Mutational analysis of a minibinder against a blue copper protein

The target was a bacterial blue (type 1) copper domain-containing protein.

Target sequence: MKKIAILSLLSLSLIACGGEAEKKEDSKMTIGGNETEVKDEKSTESTEEENGVIQLSLEGNDQMKYNKKRLRAKAGAEVELTFKHVGEMSKQAMGHNFVLLKKGTDIMAFGEKAAGAVDNDYIPQDTYEVIVHTEMLGGGESTVLKFTAPTEKGEYDFICSFPGHVALMKGKFIVN

Starting binder sequence: EENEEEDRRYLNPEEAREIYQPYRKRFENLDHDDEDGRDLYQSLKFFIKYLSKNGRLSKGELRRFRRMLDELKRRMKR

The predicted pose of the binder on its target:
């Protein structure tokens, strides 16, 4: 059949080109030498404080990725995490949550146990391993999780507990 | 008449296909900097285990996921 007139040349220029002109002045002195590691390594995460509450954000998408691998908070600080599912897929097919786990938790074993908690948004009942968690989100949804950061300094794992996602969606919550 | 308030743990065929595509896409985009290959394998293996215990897919769809897992396993031996 040589009349393959169907052209799948879909060049959809999405409308998502948000033209937000940003006039925020950023750190105005950009010229510090080369690779100046401008000593802003803390810029790895957008850690902001508002009224003493640390504002964090995290996104999950339809490719089973979080947009950040590290989040940071001072020990014992109040935290407000905005978590968004920026994809389009349904919760039943591509659900995402944020689950903060106690230090030393075997995250793969936890994820396997969590996969059985179908009736609880994949959070095992009575689990001592979970410090806090969001609800499960489908594409386009968002939620805000308010919690107190752990008081013990160190690195904690955060994951998505939707079946299979822990292997791809994991990061470190750094308490310092 | 069916419950269209379907049990949310069920995956209908369209949802199953939607999940397959992201895995396929990540698999096809693996290259030399892809430490993700082993993580992708583990994720897919977990998901297949979930589908075989709790999800409801046709045997054909489940075989399709398993075939991709085998392809990924072979690729990672390189």

All structures and changes in binding were computed, and none was measured experimentally.

The first variant carried E18M, at a helix 2 glutamate of the binder that lay against target M89. It ranked higher than the starting design and became the baseline. The new methionine kept the same partner, probably offering it a better nonpolar match than a charged side chain had.

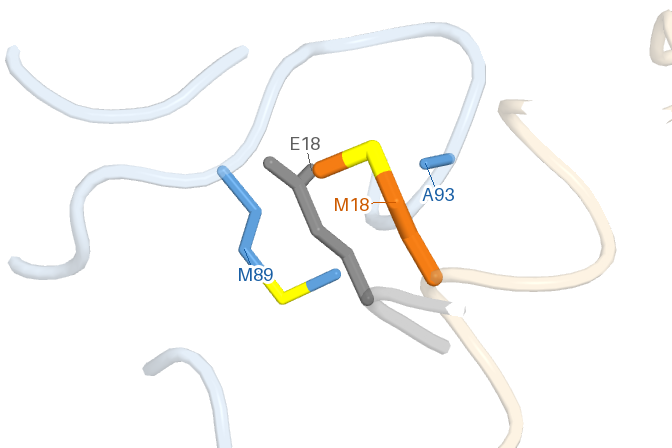
E18M near target M89 and A93, with the old side chain in gray, the new one in orange and target residues in blue. In every panel, a dashed line is a polar contact in that particular model; the text counts only contacts that most of the models share.

L40G and F46W were combined in helix 3, where L40 touched target L168 and F46 covered target G111, E112, A115, G164 and V166. The pair was predicted to weaken binding greatly and was dropped. The binder could not be placed reliably on the target. Glycine may have cost packing and helix stability, or tryptophan may have been too bulky.

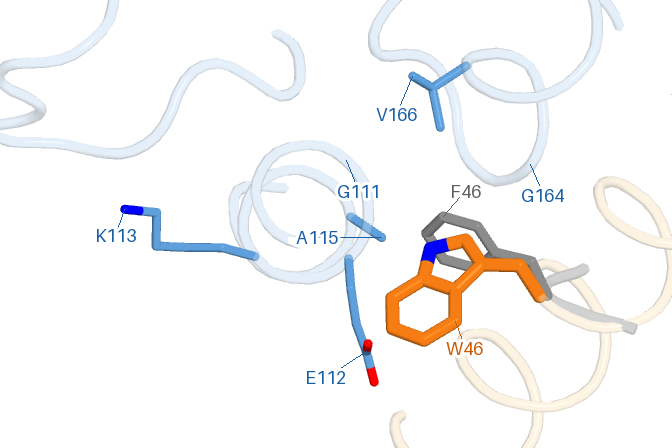
F46W laid onto the baseline pose, near target G111, E112, A115, G164 and V166.

E15D shortened a helix 2 side chain that grazed target Q92 and A93, while D34T altered a loop residue with no stable target contact. This variant ranked far lower and was discarded. D15 hydrogen-bonded to target S90 and touched A93, and several contacts shifted elsewhere, but these changes did not explain so large a loss.

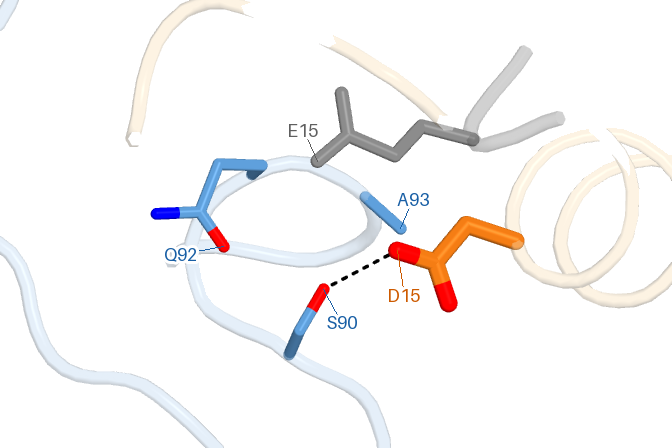
E15D beside target S90, Q92 and A93.

Y23D replaced the helix 2 tyrosine that rested against target M64. The mutation was predicted to be very harmful and was not kept. No reliable binding pose emerged, plausibly because a short, charged side chain could not replace a ring on a nonpolar surface.

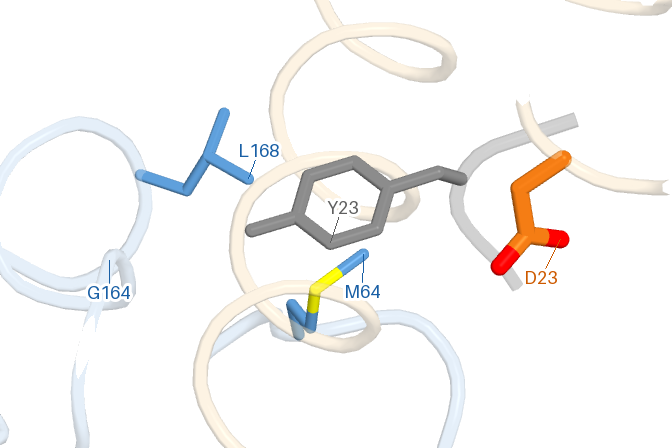
Y23D laid onto the baseline pose, near target M64, G164 and L168.

F46Y added a hydroxyl to the ring covering target G111, E112, A115, G164 and V166. It ranked lower, leaving the baseline unchanged. The tyrosine touched only target M108, and binder F47 lost target P163, suggesting that the extra polar group fitted the original site poorly.

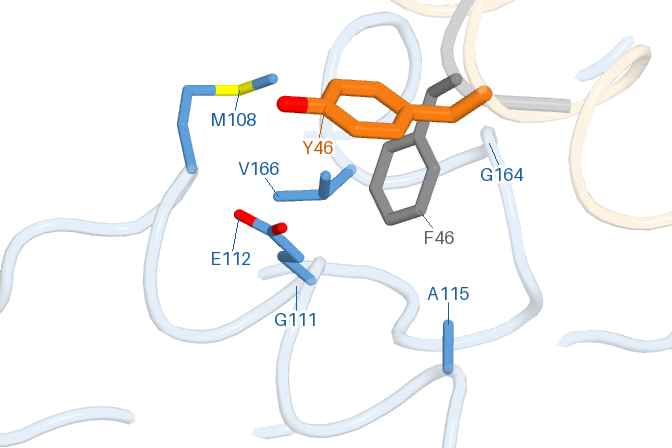
F46Y among target M108, G111, E112, A115, G164 and V166.

P22A removed a helix 2 proline that contacted target M89 and M94. It was predicted to strengthen binding and joined E18M in the baseline. The alanine touched target Q63, and binder E15 gained hydrogen bonds to target S90, although binder F46 lost target G111, A115 and G164. Proline distorts helices, so its removal may have let helix 2 settle more favorably.

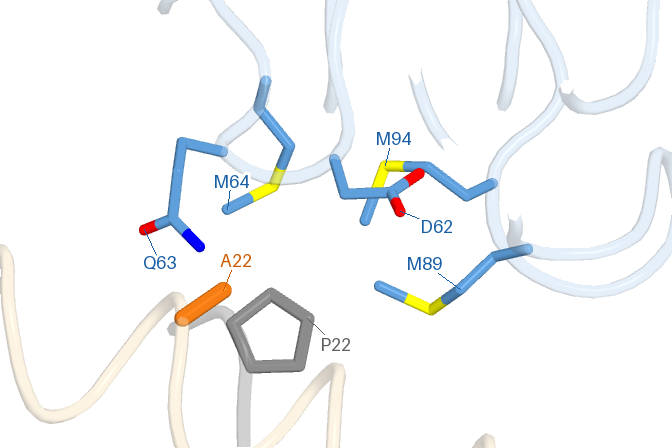
P22A near target Q63, M64, M89 and M94.

F46Y was then tested on this baseline, in which F46 touched target M108 and E112. The ranking was essentially unchanged, and phenylalanine stayed. The tyrosine contacted only target E112. The hydroxyl may have mattered less because the ring had already left most of its earlier site.

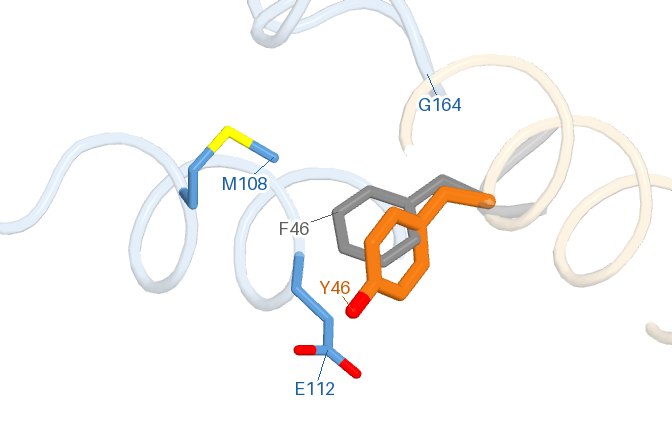
F46Y beside target M108, E112 and G164.

K53R changed a helix 3 lysine that had no lasting contact with the target. It was predicted to be harmless but was not adopted. Arginine found no partner either, as might be expected of a charge-preserving swap outside the interface.

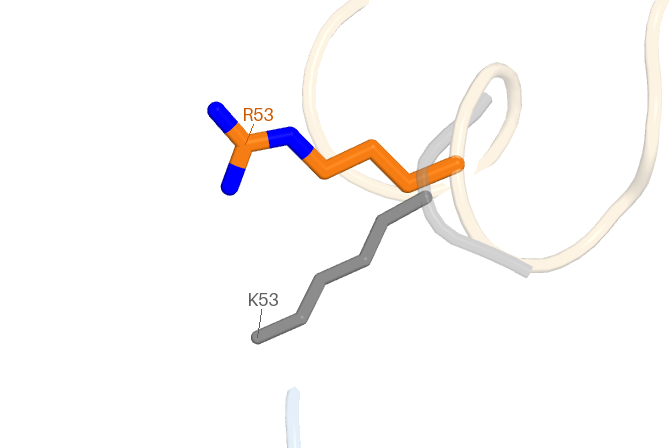
K53R, with no target residue close enough to be drawn.

E15I and R26K were introduced together in helix 2. E15 had hydrogen-bonded to target S90 and touched A93, while R26 had bonded to the backbone of target Q63 and M64 and touched K65 and L168. The variant ranked about level with the baseline and was set aside. I15 met target Q92 and A93, and K26 kept the bond to target Q63 while touching M64 and L168. New packing, including binder F47 against target P163, may have offset the lost hydrogen bonds.

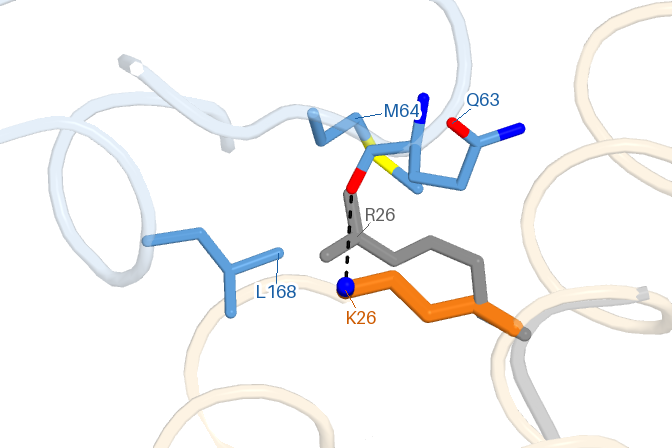
R26K near target Q63, M64 and L168, with the old binder laid onto the new pose.

Y23M exchanged the ring against target M64 for a flexible, nonpolar chain. Predicted binding weakened, so tyrosine was retained. Methionine still reached target M64, which suggested that nonpolar contact alone was insufficient and that the ring's shape or rigidity mattered.

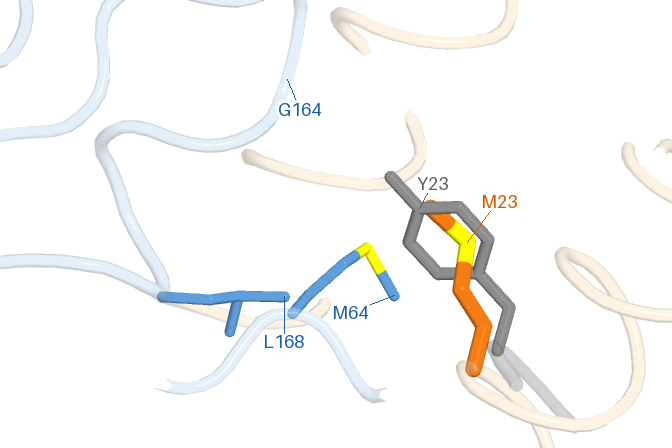
Y23M beside target M64, G164 and L168.

Y23Q put a neutral amide in place of the same tyrosine at target M64. It too ranked lower and was dropped. Glutamine made only marginal contact with that methionine, probably being too polar and narrow to cover it well.

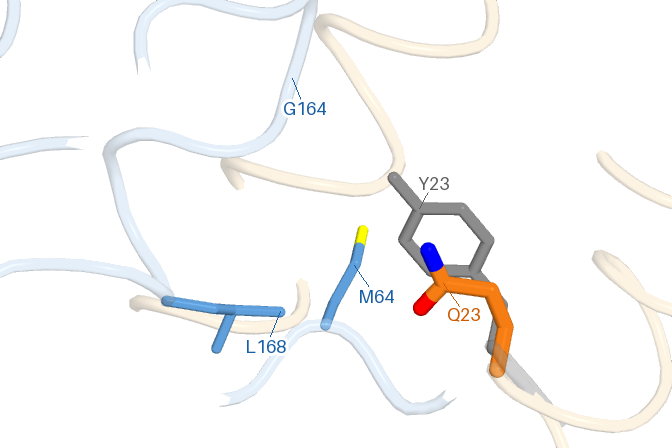
Y23Q beside target M64, G164 and L168.

S43E and Y50F altered two helix 3 residues. S43 had hydrogen-bonded to the backbone of target G164 and touched L168, and Y50 had lain against target E112, A115 and P163. The combination was predicted to be harmful and was rejected. E43 bonded instead to the backbone of target A167, while F50 contacted target Y122 and P163. Either the larger, charged residue at 43 or the missing hydroxyl at 50 could have been responsible.

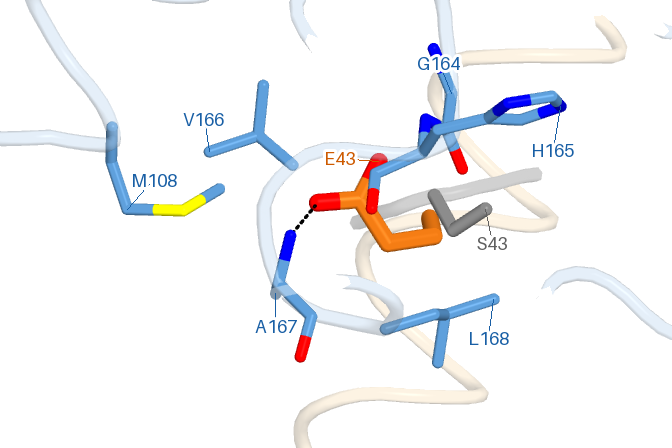
S43E near target G164, A167 and L168.

Q42M replaced a helix 3 glutamine that leaned on target M108. Predicted binding was about the same, and the baseline stood. Methionine made the same contact, so greater hydrophobicity apparently added little here.

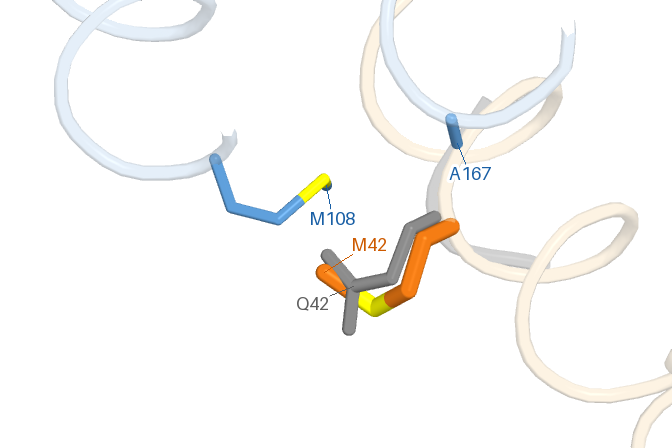
Q42M beside target M108 and A167.

E15A and Y23V shortened both the glutamate bonded to target S90 and the tyrosine against target M64. The variant ranked far lower and was discarded. The pose shifted: A15 touched target A93 and F162, V23 only brushed target L168, and binder L11 and I19 lost target A93. Loss of the ring was a likely contributor, given the other results at 23, although neither mutation was tested alone.

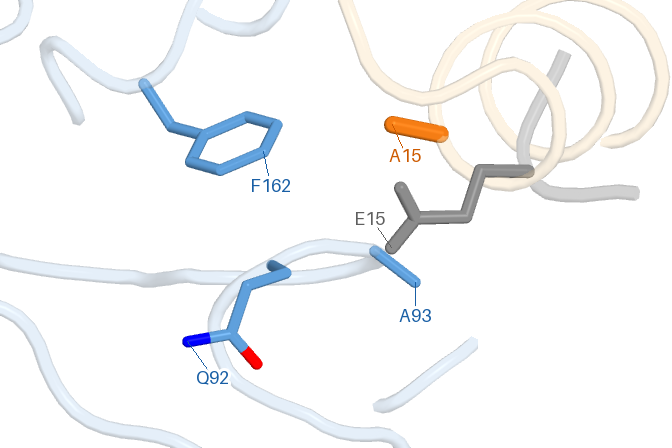
E15A near target Q92, A93 and F162, with the old binder laid onto the new pose.

E35A removed a charge from a binder loop position with no persistent target contact. The mutation was predicted to be harmless and was not carried forward. Alanine scarcely reached target L168, consistent with a peripheral position, and contacts gained elsewhere brought no evident benefit.

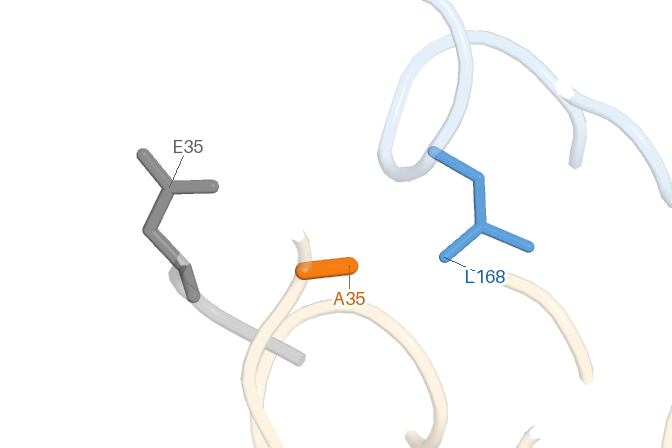
E35A near target L168, with the old binder laid onto the new pose.

A22F enlarged the alanine touching target Q63, and F46M replaced the ring touching target M108 and E112. Together they ranked higher, and both entered the baseline. F22 spanned target Q63, M64 and L168, while M46 fitted among target G111, E112, A115, P163, G164 and V166. Binder Y50 gained hydrogen bonds to target E112, although binder R26 lost its bond to target M64. The new ring probably covered more nonpolar surface while the flexible methionine followed the target's contours, but their separate contributions were not resolved.

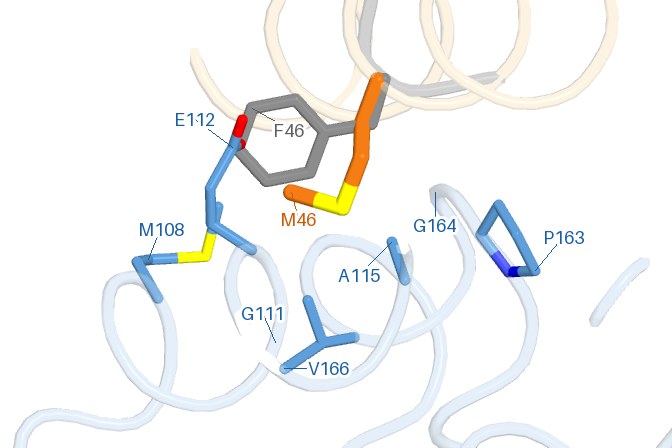
F46M among target M108, G111, E112, A115, P163, G164 and V166.

R26Y and M46Y replaced an arginine that now only skimmed target Q63, M64, K65 and L168, and the methionine seated between the target segments around E112 and G164. The pair was predicted to weaken binding and was not kept. Y26 touched target L168. Y46 contacted only target E112, forming a hydrogen bond, while binder K49 lost its salt bridge and Y50 its hydrogen bonds to that residue. Tyrosine at 46 may have sacrificed packing and displaced these partners, though R26Y could also have contributed.

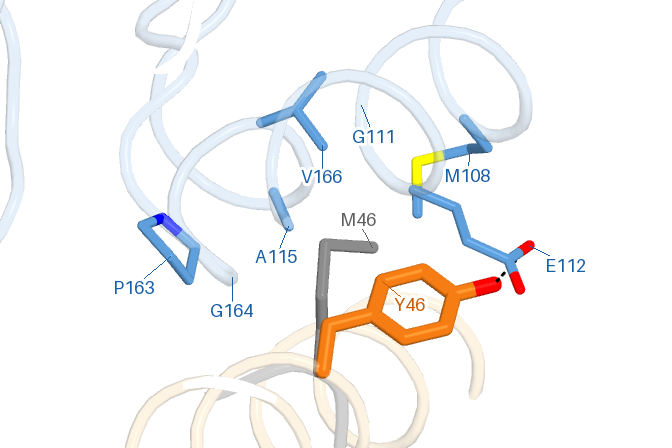
M46Y near target E112, A115, P163, G164 and V166.

M18G removed the side chain lying against target M89. The variant ranked about the same, and methionine was retained. Glycine made no stable target contact, so the earlier gain from E18M may have owed more to removing glutamate than to adding methionine, although the baseline had since changed.

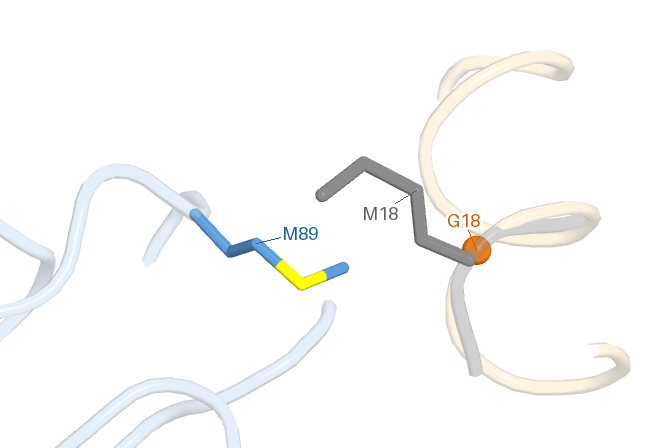
M18G beside target M89.

The best design carried E18M, P22F (by way of alanine) and F46M. It ranked far higher than the starting design, and its interface was predicted with confidence.

Final binder sequence: EENEEEDRRYLNPEEARMIYQFYRKRFENLDHDDEDGRDLYQSLKMFIKYLSKNGRLSKGELRRFRRMLDELKRRMKR

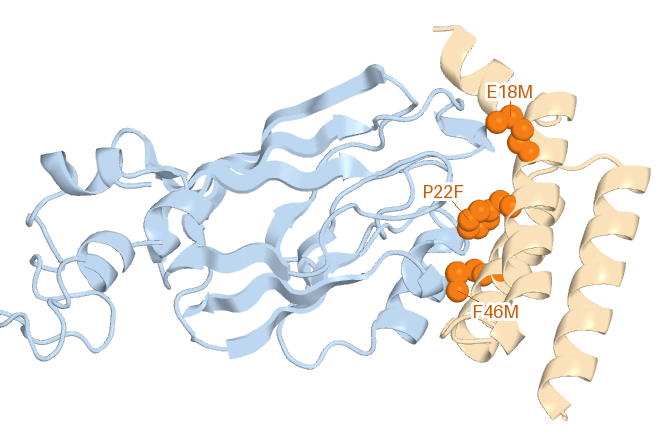
The final complex, with the target in pale blue, the binder in pale orange and the side chains of M18, F22 and M46 as orange spheres.

Overall, the predictions favored nonpolar coverage by two binder helices, supported by polar contacts. On helix 2, they favored tyrosine at 23 against target M64, phenylalanine at 22 across target Q63, M64 and L168, and an uncharged residue at 18 near target M89. On helix 3, they favored a flexible methionine at 46, tested only together with F22. The best design also kept the small S43 bonded to target G164, K49 and Y50 engaging target E112, and D39 paired with target K170, though none of these was mutated alone. The predictions disfavored proline at 22 and every replacement tried for Y23, and tyrosine at 46 never helped. Variants containing L40G, F46W, E15D or S43E also ranked lower, but each carried two mutations, so the case for avoiding any one of them was less certain.